# Substitutions in a minibinder against a sensor domain-containing protein

The target was a sensor domain-containing protein.

Target sequence: MRLRRTAAVAALSVALPLTACGSSEHSGPADGPAAGPSLSDATLEKLTVVGTVADLQVTEPAEDSLPEGAYRADKDECLPIVQLAFTDTPRPATARAVREFTGPGELNSTVGGMWVTAHQGDDARLALDDVRRALTECSGSFKVPGAPMTYRDLEPAQAPDLGDESVGFRFTTSLSSVSSPATYAVVRTGRILTTMAVITDTLPQPLLEAQLARLPG

Starting binder sequence: DFEKEIKKVYKKASPQIAIQIKLLIKFLESGEFNEDTESLFDFLSKIIKPGSPYSKVFKPIKKIVKELAK

Folding the sequences together gives this model.
Amino acid sequence: MRLRRTAAVAALSVALPLTACGSSEHSGPADGPAAGPSLSDATLEKLTVVGTVADLQVTEPAEDSLPEGAYRADKDECLPIVQLAFTDTPRPATARAVREFTGPGELNSTVGGMWVTAHQGDDARLALDDVRRALTECSGSFKVPGAPMTYRDLEPAQAPDLGDESVGFRFTTSLSSVSSPATYAVVRTGRILTTMAVITDTLPQPLLEAQLARLPG
Amino acid sequence: DFEKEIKKVYKKASPQIAIQIKLLIKFLESGEFNEDTESLFDFLSKIIKPGSPYSKVFKPIKKIVKELAK
């Protein structure tokens, strides 16, 4: 507990007039050129696939079905994986569009999600670097505080050769005697990340290709 | 019935929630009802926004799972 209190007290108790700029961490206009125009949520929604693609039904998520809150990892080196597991990204996004998709059939059919995020500066590139570092450094098992499951067997997976760069990975979520795999790909196109996740071994590459074809650049 | 409703939620859930529902379905199929099953329901109830349609489905199921875990 000393770490959180020490950081908070030290930062705030001295800076009475300095706290007037609460959003100035890296948004100081005097420090560098403004980033290009940010994409809005509405713009990303228009760029993000909806409907049938390769036998997958791609839909907008139910209004109240998305997870709330920022999740942490019990190992700092695993945090980027946890952020992606909870429909987030390792670096801040300025806009996000989320989709869910299902294939035909029963419970063993394709079930997954896809989210497209816009970023400023180098954050999209740095987010992929964070994932690559996690794939090297996040070993053994890890947990999200407050969640009963354990995440394990994080390993690289074949990334699609798409976009400017991409990273693929998989892990297993387990609880007691049961487990379920998850497979992810994160693709960067300029300042946009496209993240796709499935609860099986195989990502539906035709959907990912269809999504990337809609992005600028 | 109960299993049918869970499968509907699974097909409409985000990947993070769908994984946890898939774990729950595996517990139901194995017949293993214990503190881990109850903890999974507790976690799902916290991450699904209160008042959502999903919370109405999961609350009665949690009571049943809790009784079976005894």

All structures and outcomes were computed predictions, and none was confirmed by experiment.

## The loop after helix 1 and the surrounding helices

In trial 1, the binder substitutions S14L and F43Y appeared to help predicted binding and were kept. S14 had made a backbone hydrogen bond to target E100, whereas leucine lay against target P61, L66, V98 and E100. Y43 covered the same target stretch as phenylalanine, G146 to M149. Filling a largely nonpolar patch with leucine was a plausible cause, although neither substitution was tested alone.

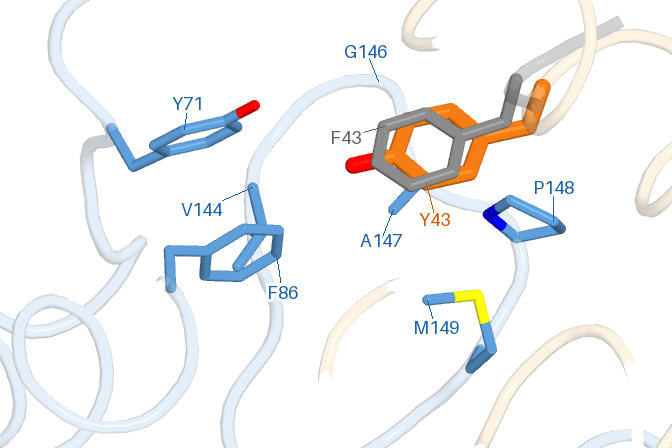
F43Y near target G146, A147, P148 and M149, with the old side chain gray, the new one orange and target residues blue. The close-ups each come from a single predicted structure, whose polar contacts are dashed; the text follows the consensus of the predictions, so the two can differ.

In trial 2, the P15I and K26L form was predicted to perform on a par with the best design so far and was not adopted. Isoleucine kept the proline's contacts with target G112 and A197 and exchanged G113 for W115 and I199. L26 still touched target V178 but lacked the lysine's hydrogen bond to the S179 backbone. Gains and losses may have cancelled.

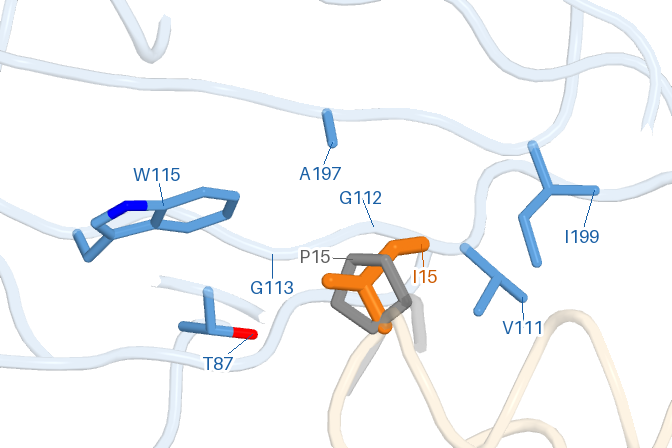
P15I among target G112, G113, W115, A197 and I199.

For Y10F and L14S in trial 3, the computed change in binding was a decrease, and both were dropped. Phenylalanine preserved the packing against target L107, V111 and I199 but, lacking a hydroxyl, lost the hydrogen bond to the L107 backbone. The restored serine reached only target E100. This agreed with a benefit from L14, though the lost hydroxyl could also have mattered.

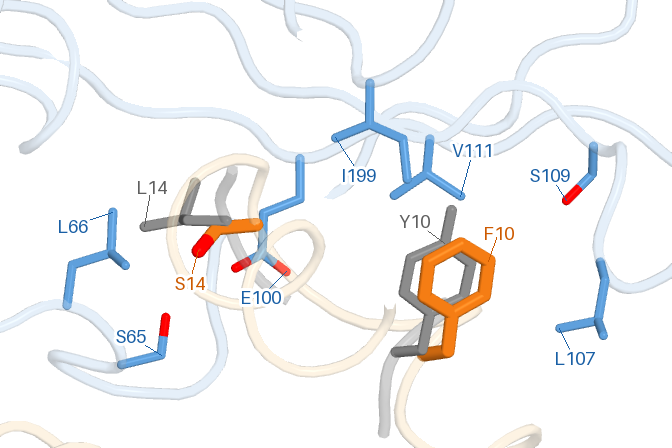
Y10F and L14S with target L66, E100, L107, V111 and I199.

In trial 4, S30K and Y54F raised predicted binding and were carried forward. S30 had no stable partner, while the longer lysine reached target V178 and hydrogen-bonded to the S177 backbone. F54 rested on target A62, giving up the tyrosine's contact with S65 and its hydrogen bond to E100. The added reach of helix 2 may have outweighed that loss.

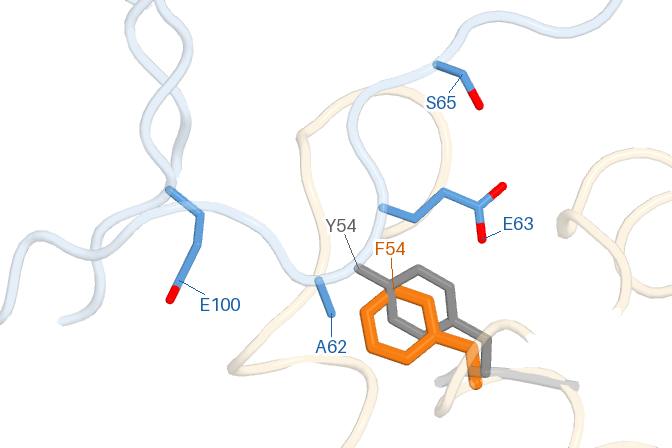
Y54F beside target A62, E63, S65 and E100.

The Y10I and S39I variant of trial 5 showed a large loss in predicted affinity and was discarded. Y10 had spanned target L107, V111 and I199, but isoleucine reached only I199. I39 settled against target P148, which serine had merely grazed. Removal of the broad aromatic ring seemed the likelier cause, although a β-branched residue could also have strained helix 3.

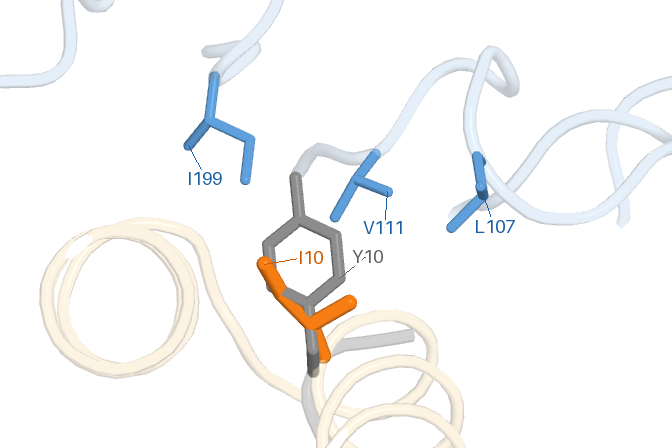
Y10I facing target L107, V111 and I199.

In trial 6, K11M and E29K seemed to hurt modelled binding and were not kept. K11 had donated hydrogen bonds to target S109 and the backbone of G103 and G105. Methionine touched target T102 and V111 but had no side-chain donor, which probably left this loop less well held. Binder position 29 lost only a glancing contact with target L107.

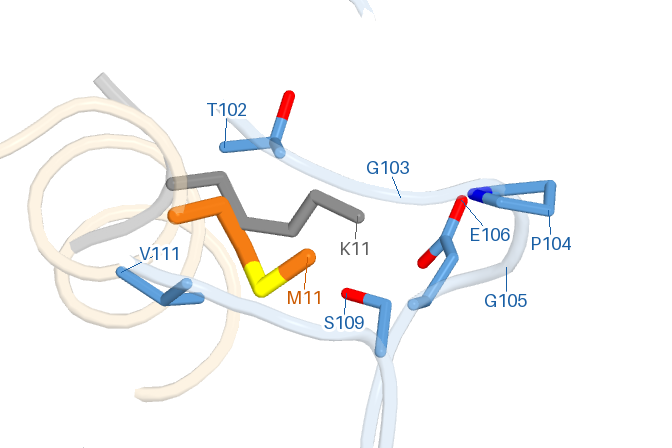
K11M beside target T102, G103, G105, S109 and V111.

## Helix 2 and the helix 3 flank

In trial 7, the F41L and I48V form was predicted to perform better than the best design so far and replaced it. Neither residue at binder position 41 engaged the target consistently, and valine lost the marginal contact of I48 with target E63. The contacts did not explain the improvement.

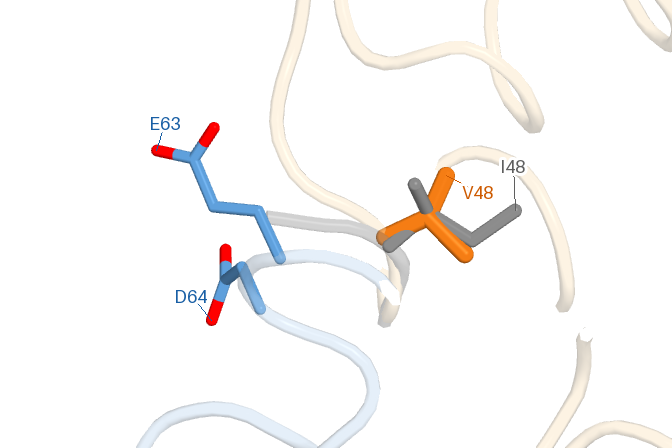
I48V near target E63 and D64.

With P15M and I25F in trial 8, computed binding decreased, and the pair was set aside. Methionine extended to target V198 and I199 but left G113, while the neighbouring binder L14 lost target V98. F25 met target L107 just as isoleucine had. Compact proline may have suited the start of helix 2, although isoleucine there had been tolerated alongside K26L.

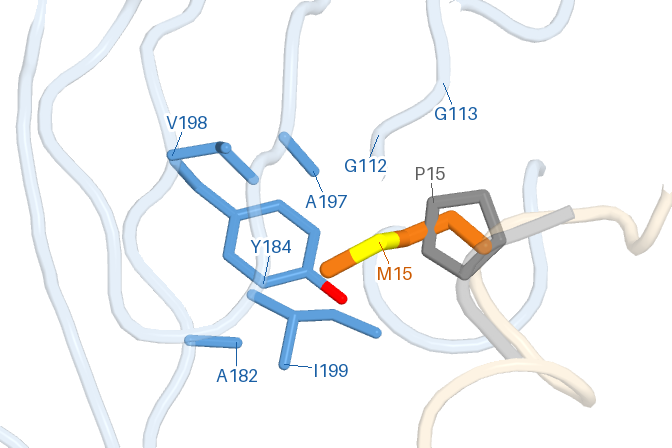
P15M among target G112, G113, A197, V198 and I199.

In trial 9, L23N and F27W sharply lowered predicted binding and were rejected. L23 had nestled against target T173, V178, S179 and S180; asparagine lost T173 and formed hydrogen bonds with S180. Tryptophan retained the contacts of F27 with target L175 and V178 and added a hydrogen bond to S177. These bonds may not have repaid the cost of burying a polar amide or fitting a larger ring.

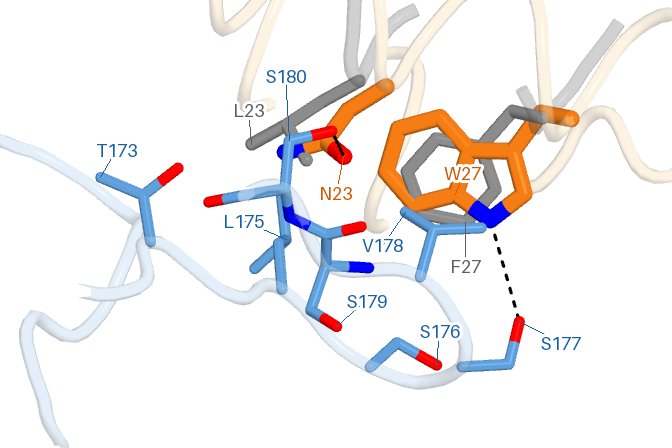
L23N and F27W with target T173 and L175 to S180.

Trial 10 combined K22Q, K26H, E29S and K49N, giving a loss in predicted affinity, so none was retained. Q22 hydrogen-bonded to target S180 and T200 but lost the lysine's packing and backbone hydrogen bond at I199. H26 kept target V178 without the bond to S179. S29 had no lasting contact, and N49 only skimmed target D64, an acidic residue that K49 had lain against. The loss could not be assigned to any one substitution.

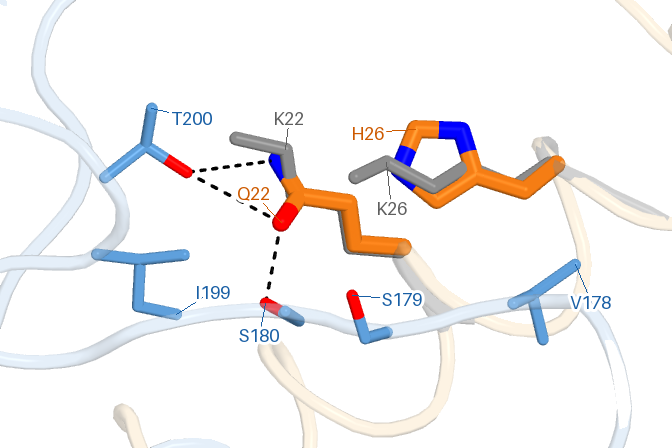
K22Q and K26H near target V178, S179, S180, I199 and T200.

In trial 11, A13L, L14K, A18T and K22A appeared to hurt predicted binding severely and were discarded. Binder position 13 lost its backbone hydrogen bond to target E100, and K14 lay on target V111, away from the leucine's site at P61, V98 and E100. T18 pressed more closely on target V111 and I199, while A22 lost S180 and the hydrogen bond to I199. A charge at the largely nonpolar leucine site may have helped displace the binder.

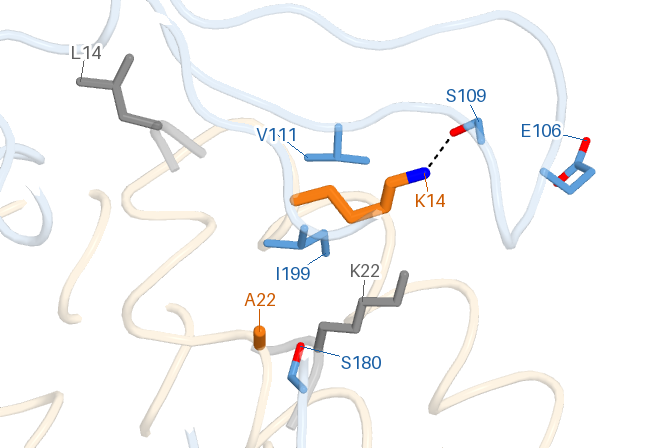
L14K and K22A with target E106, S109, V111, S180 and I199, the old binder laid onto the new pose.

In trial 12, the I17S and D36P form performed worse in prediction than the best design so far and was dropped. Serine lost the faint contact of I17 with target S65. Proline stayed against target L175 and S176 but could not reproduce the aspartate's hydrogen bond to S176. That missing bond, or poorer packing within the binder, could have accounted for the decline.

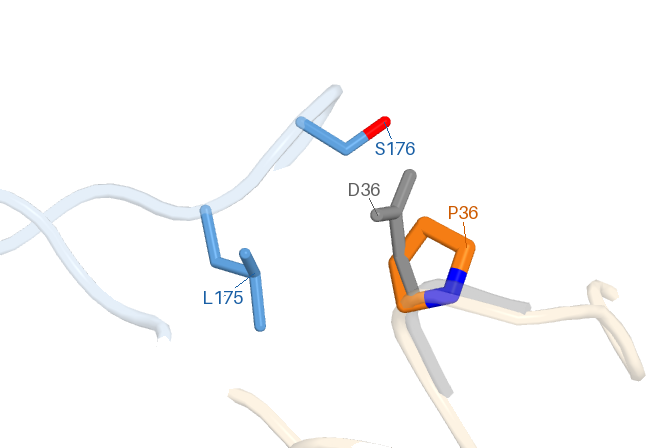
D36P beside target L175 and S176.

For Q16E, K26M, S39A and P53E in trial 13, the computed change in binding was an increase, and all were carried forward. Q16 had hydrogen-bonded to target T87 and the S65 backbone; glutamate stayed on F86 and bonded instead to Y151, whose hydroxyl is a natural partner for a carboxylate. M26 kept target V178 without the S179 bond, A39 sat against target P148, and E53 brushed target D64. The Y151 bond was a plausible contributor, but its effect was not isolated.

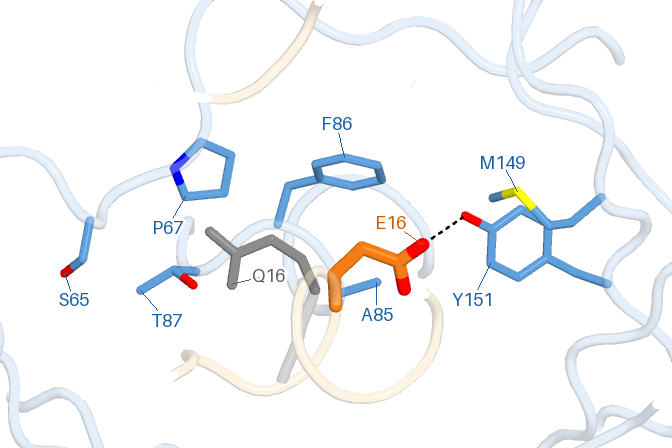
Q16E among target S65, P67, F86, T87 and Y151.

## The contact at target T173 and the interface rim

In trial 14, V9L and I19T kept predicted binding about steady and were not adopted. Binder position 9 had no persistent target contact before or after. I19 had touched target T173, A182 and I199, whereas the smaller, more polar threonine reached only T173. That extra packing apparently counted for little.

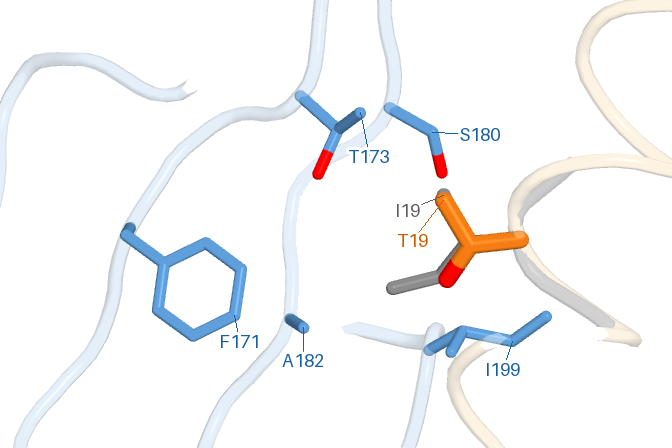
I19T facing target T173, A182 and I199.

The I19T and K63E variant of trial 15 showed essentially no change in predicted affinity, leaving the best design so far in place. Threonine again kept only target T173, and binder position 63 engaged the target with neither charge. A similar result with a different companion substitution suggested that threonine itself was tolerated.

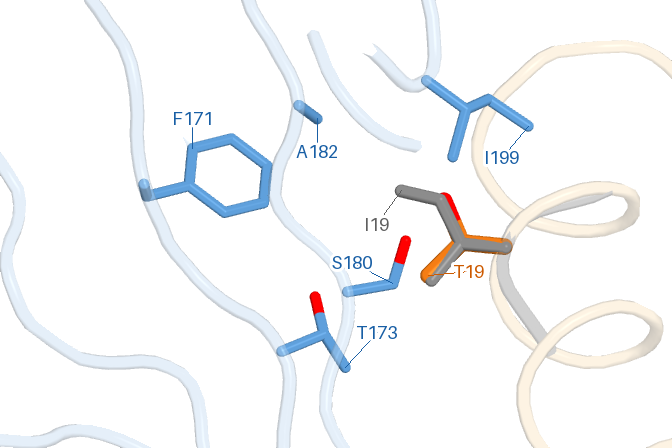
I19T with target F171, T173, S180, A182 and I199.

In trial 16, S45M and K59Q seemed neutral for modelled binding and were not kept. These positions, in binder helices 3 and 4, formed no stable target contacts with either the old or the new side chains, consistent with the outcome.

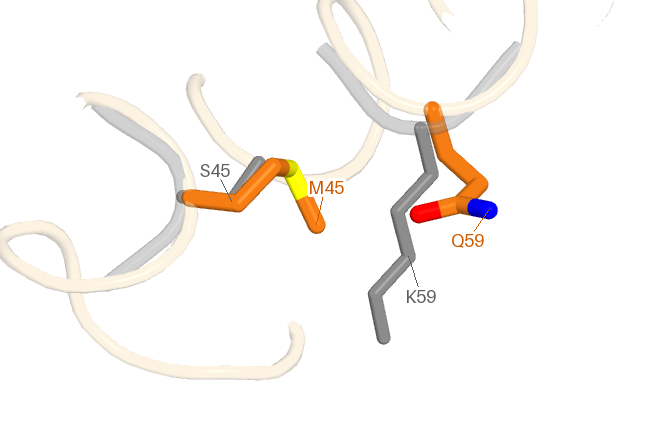
S45M and K59Q, with no target residue close enough to be drawn.

In trial 17, the K7L and T37V form was predicted to perform about as well as the best design so far, which remained unchanged. Leucine gained contacts with target E106 and L107, where lysine had no steady partner in that design, and binder position 37 stayed out of contact. The added packing may have been too peripheral to matter.

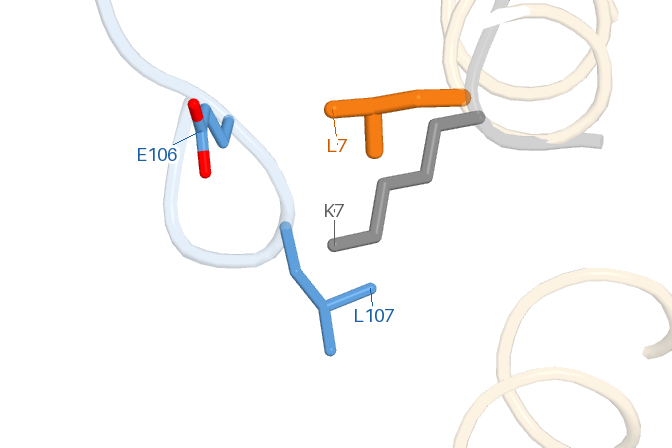
K7L beside target E106 and L107.

## The interface as a whole

The overall best design came from trial 13 and was predicted to bind far better than the starting design, with a confidently modelled interface. It carried S14L, Q16E, K26M, S30K, S39A, F41L, F43Y, I48V, P53E and Y54F.

Final binder sequence: DFEKEIKKVYKKALPEIAIQIKLLIMFLEKGEFNEDTEALLDYLSKIVKPGSEFSKVFKPIKKIVKELAK

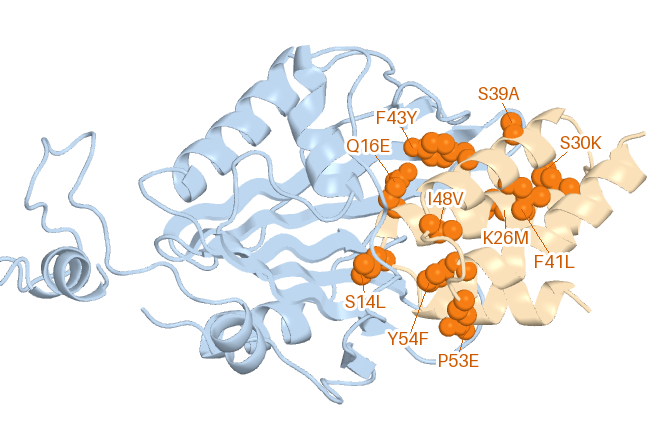
The whole final complex, with the target pale blue, the binder pale orange and side chains that differ from the start as orange spheres.

Because substitutions were always made together, preferences at single positions remained inferences. Around helix 1 and the following loop, the predictions favored tyrosine at binder position 10 against target V111, lysine at 11 to bond with the backbone of target G105, and leucine at 14 on target L66, V98 and E100.

Along helix 2, they favored a compact proline at 15 over target G112 and G113, glutamate at 16 toward target Y151, and lysine at 22 beside target S180 and I199. Nonpolar L23 and F27, with the long side chains of M26 and K30, gathered around target V178. In helix 3, the favored design used D36 to hydrogen-bond with target S176 and an aromatic ring at 43 to cover target G146 to M149. Binder positions 7, 9, 19, 37, 45, 59 and 63 tolerated the substitutions tried.

The predictions weighed most heavily against variants that removed the ring at binder position 10 or placed a charged or polar residue at 14 or 23. They also disfavored variants that replaced the binder's hydrogen-bonding K11, K22 or D36. Overall, they favored preserving nonpolar packing, with polar partners around it, over exchanging that packing for new hydrogen bonds.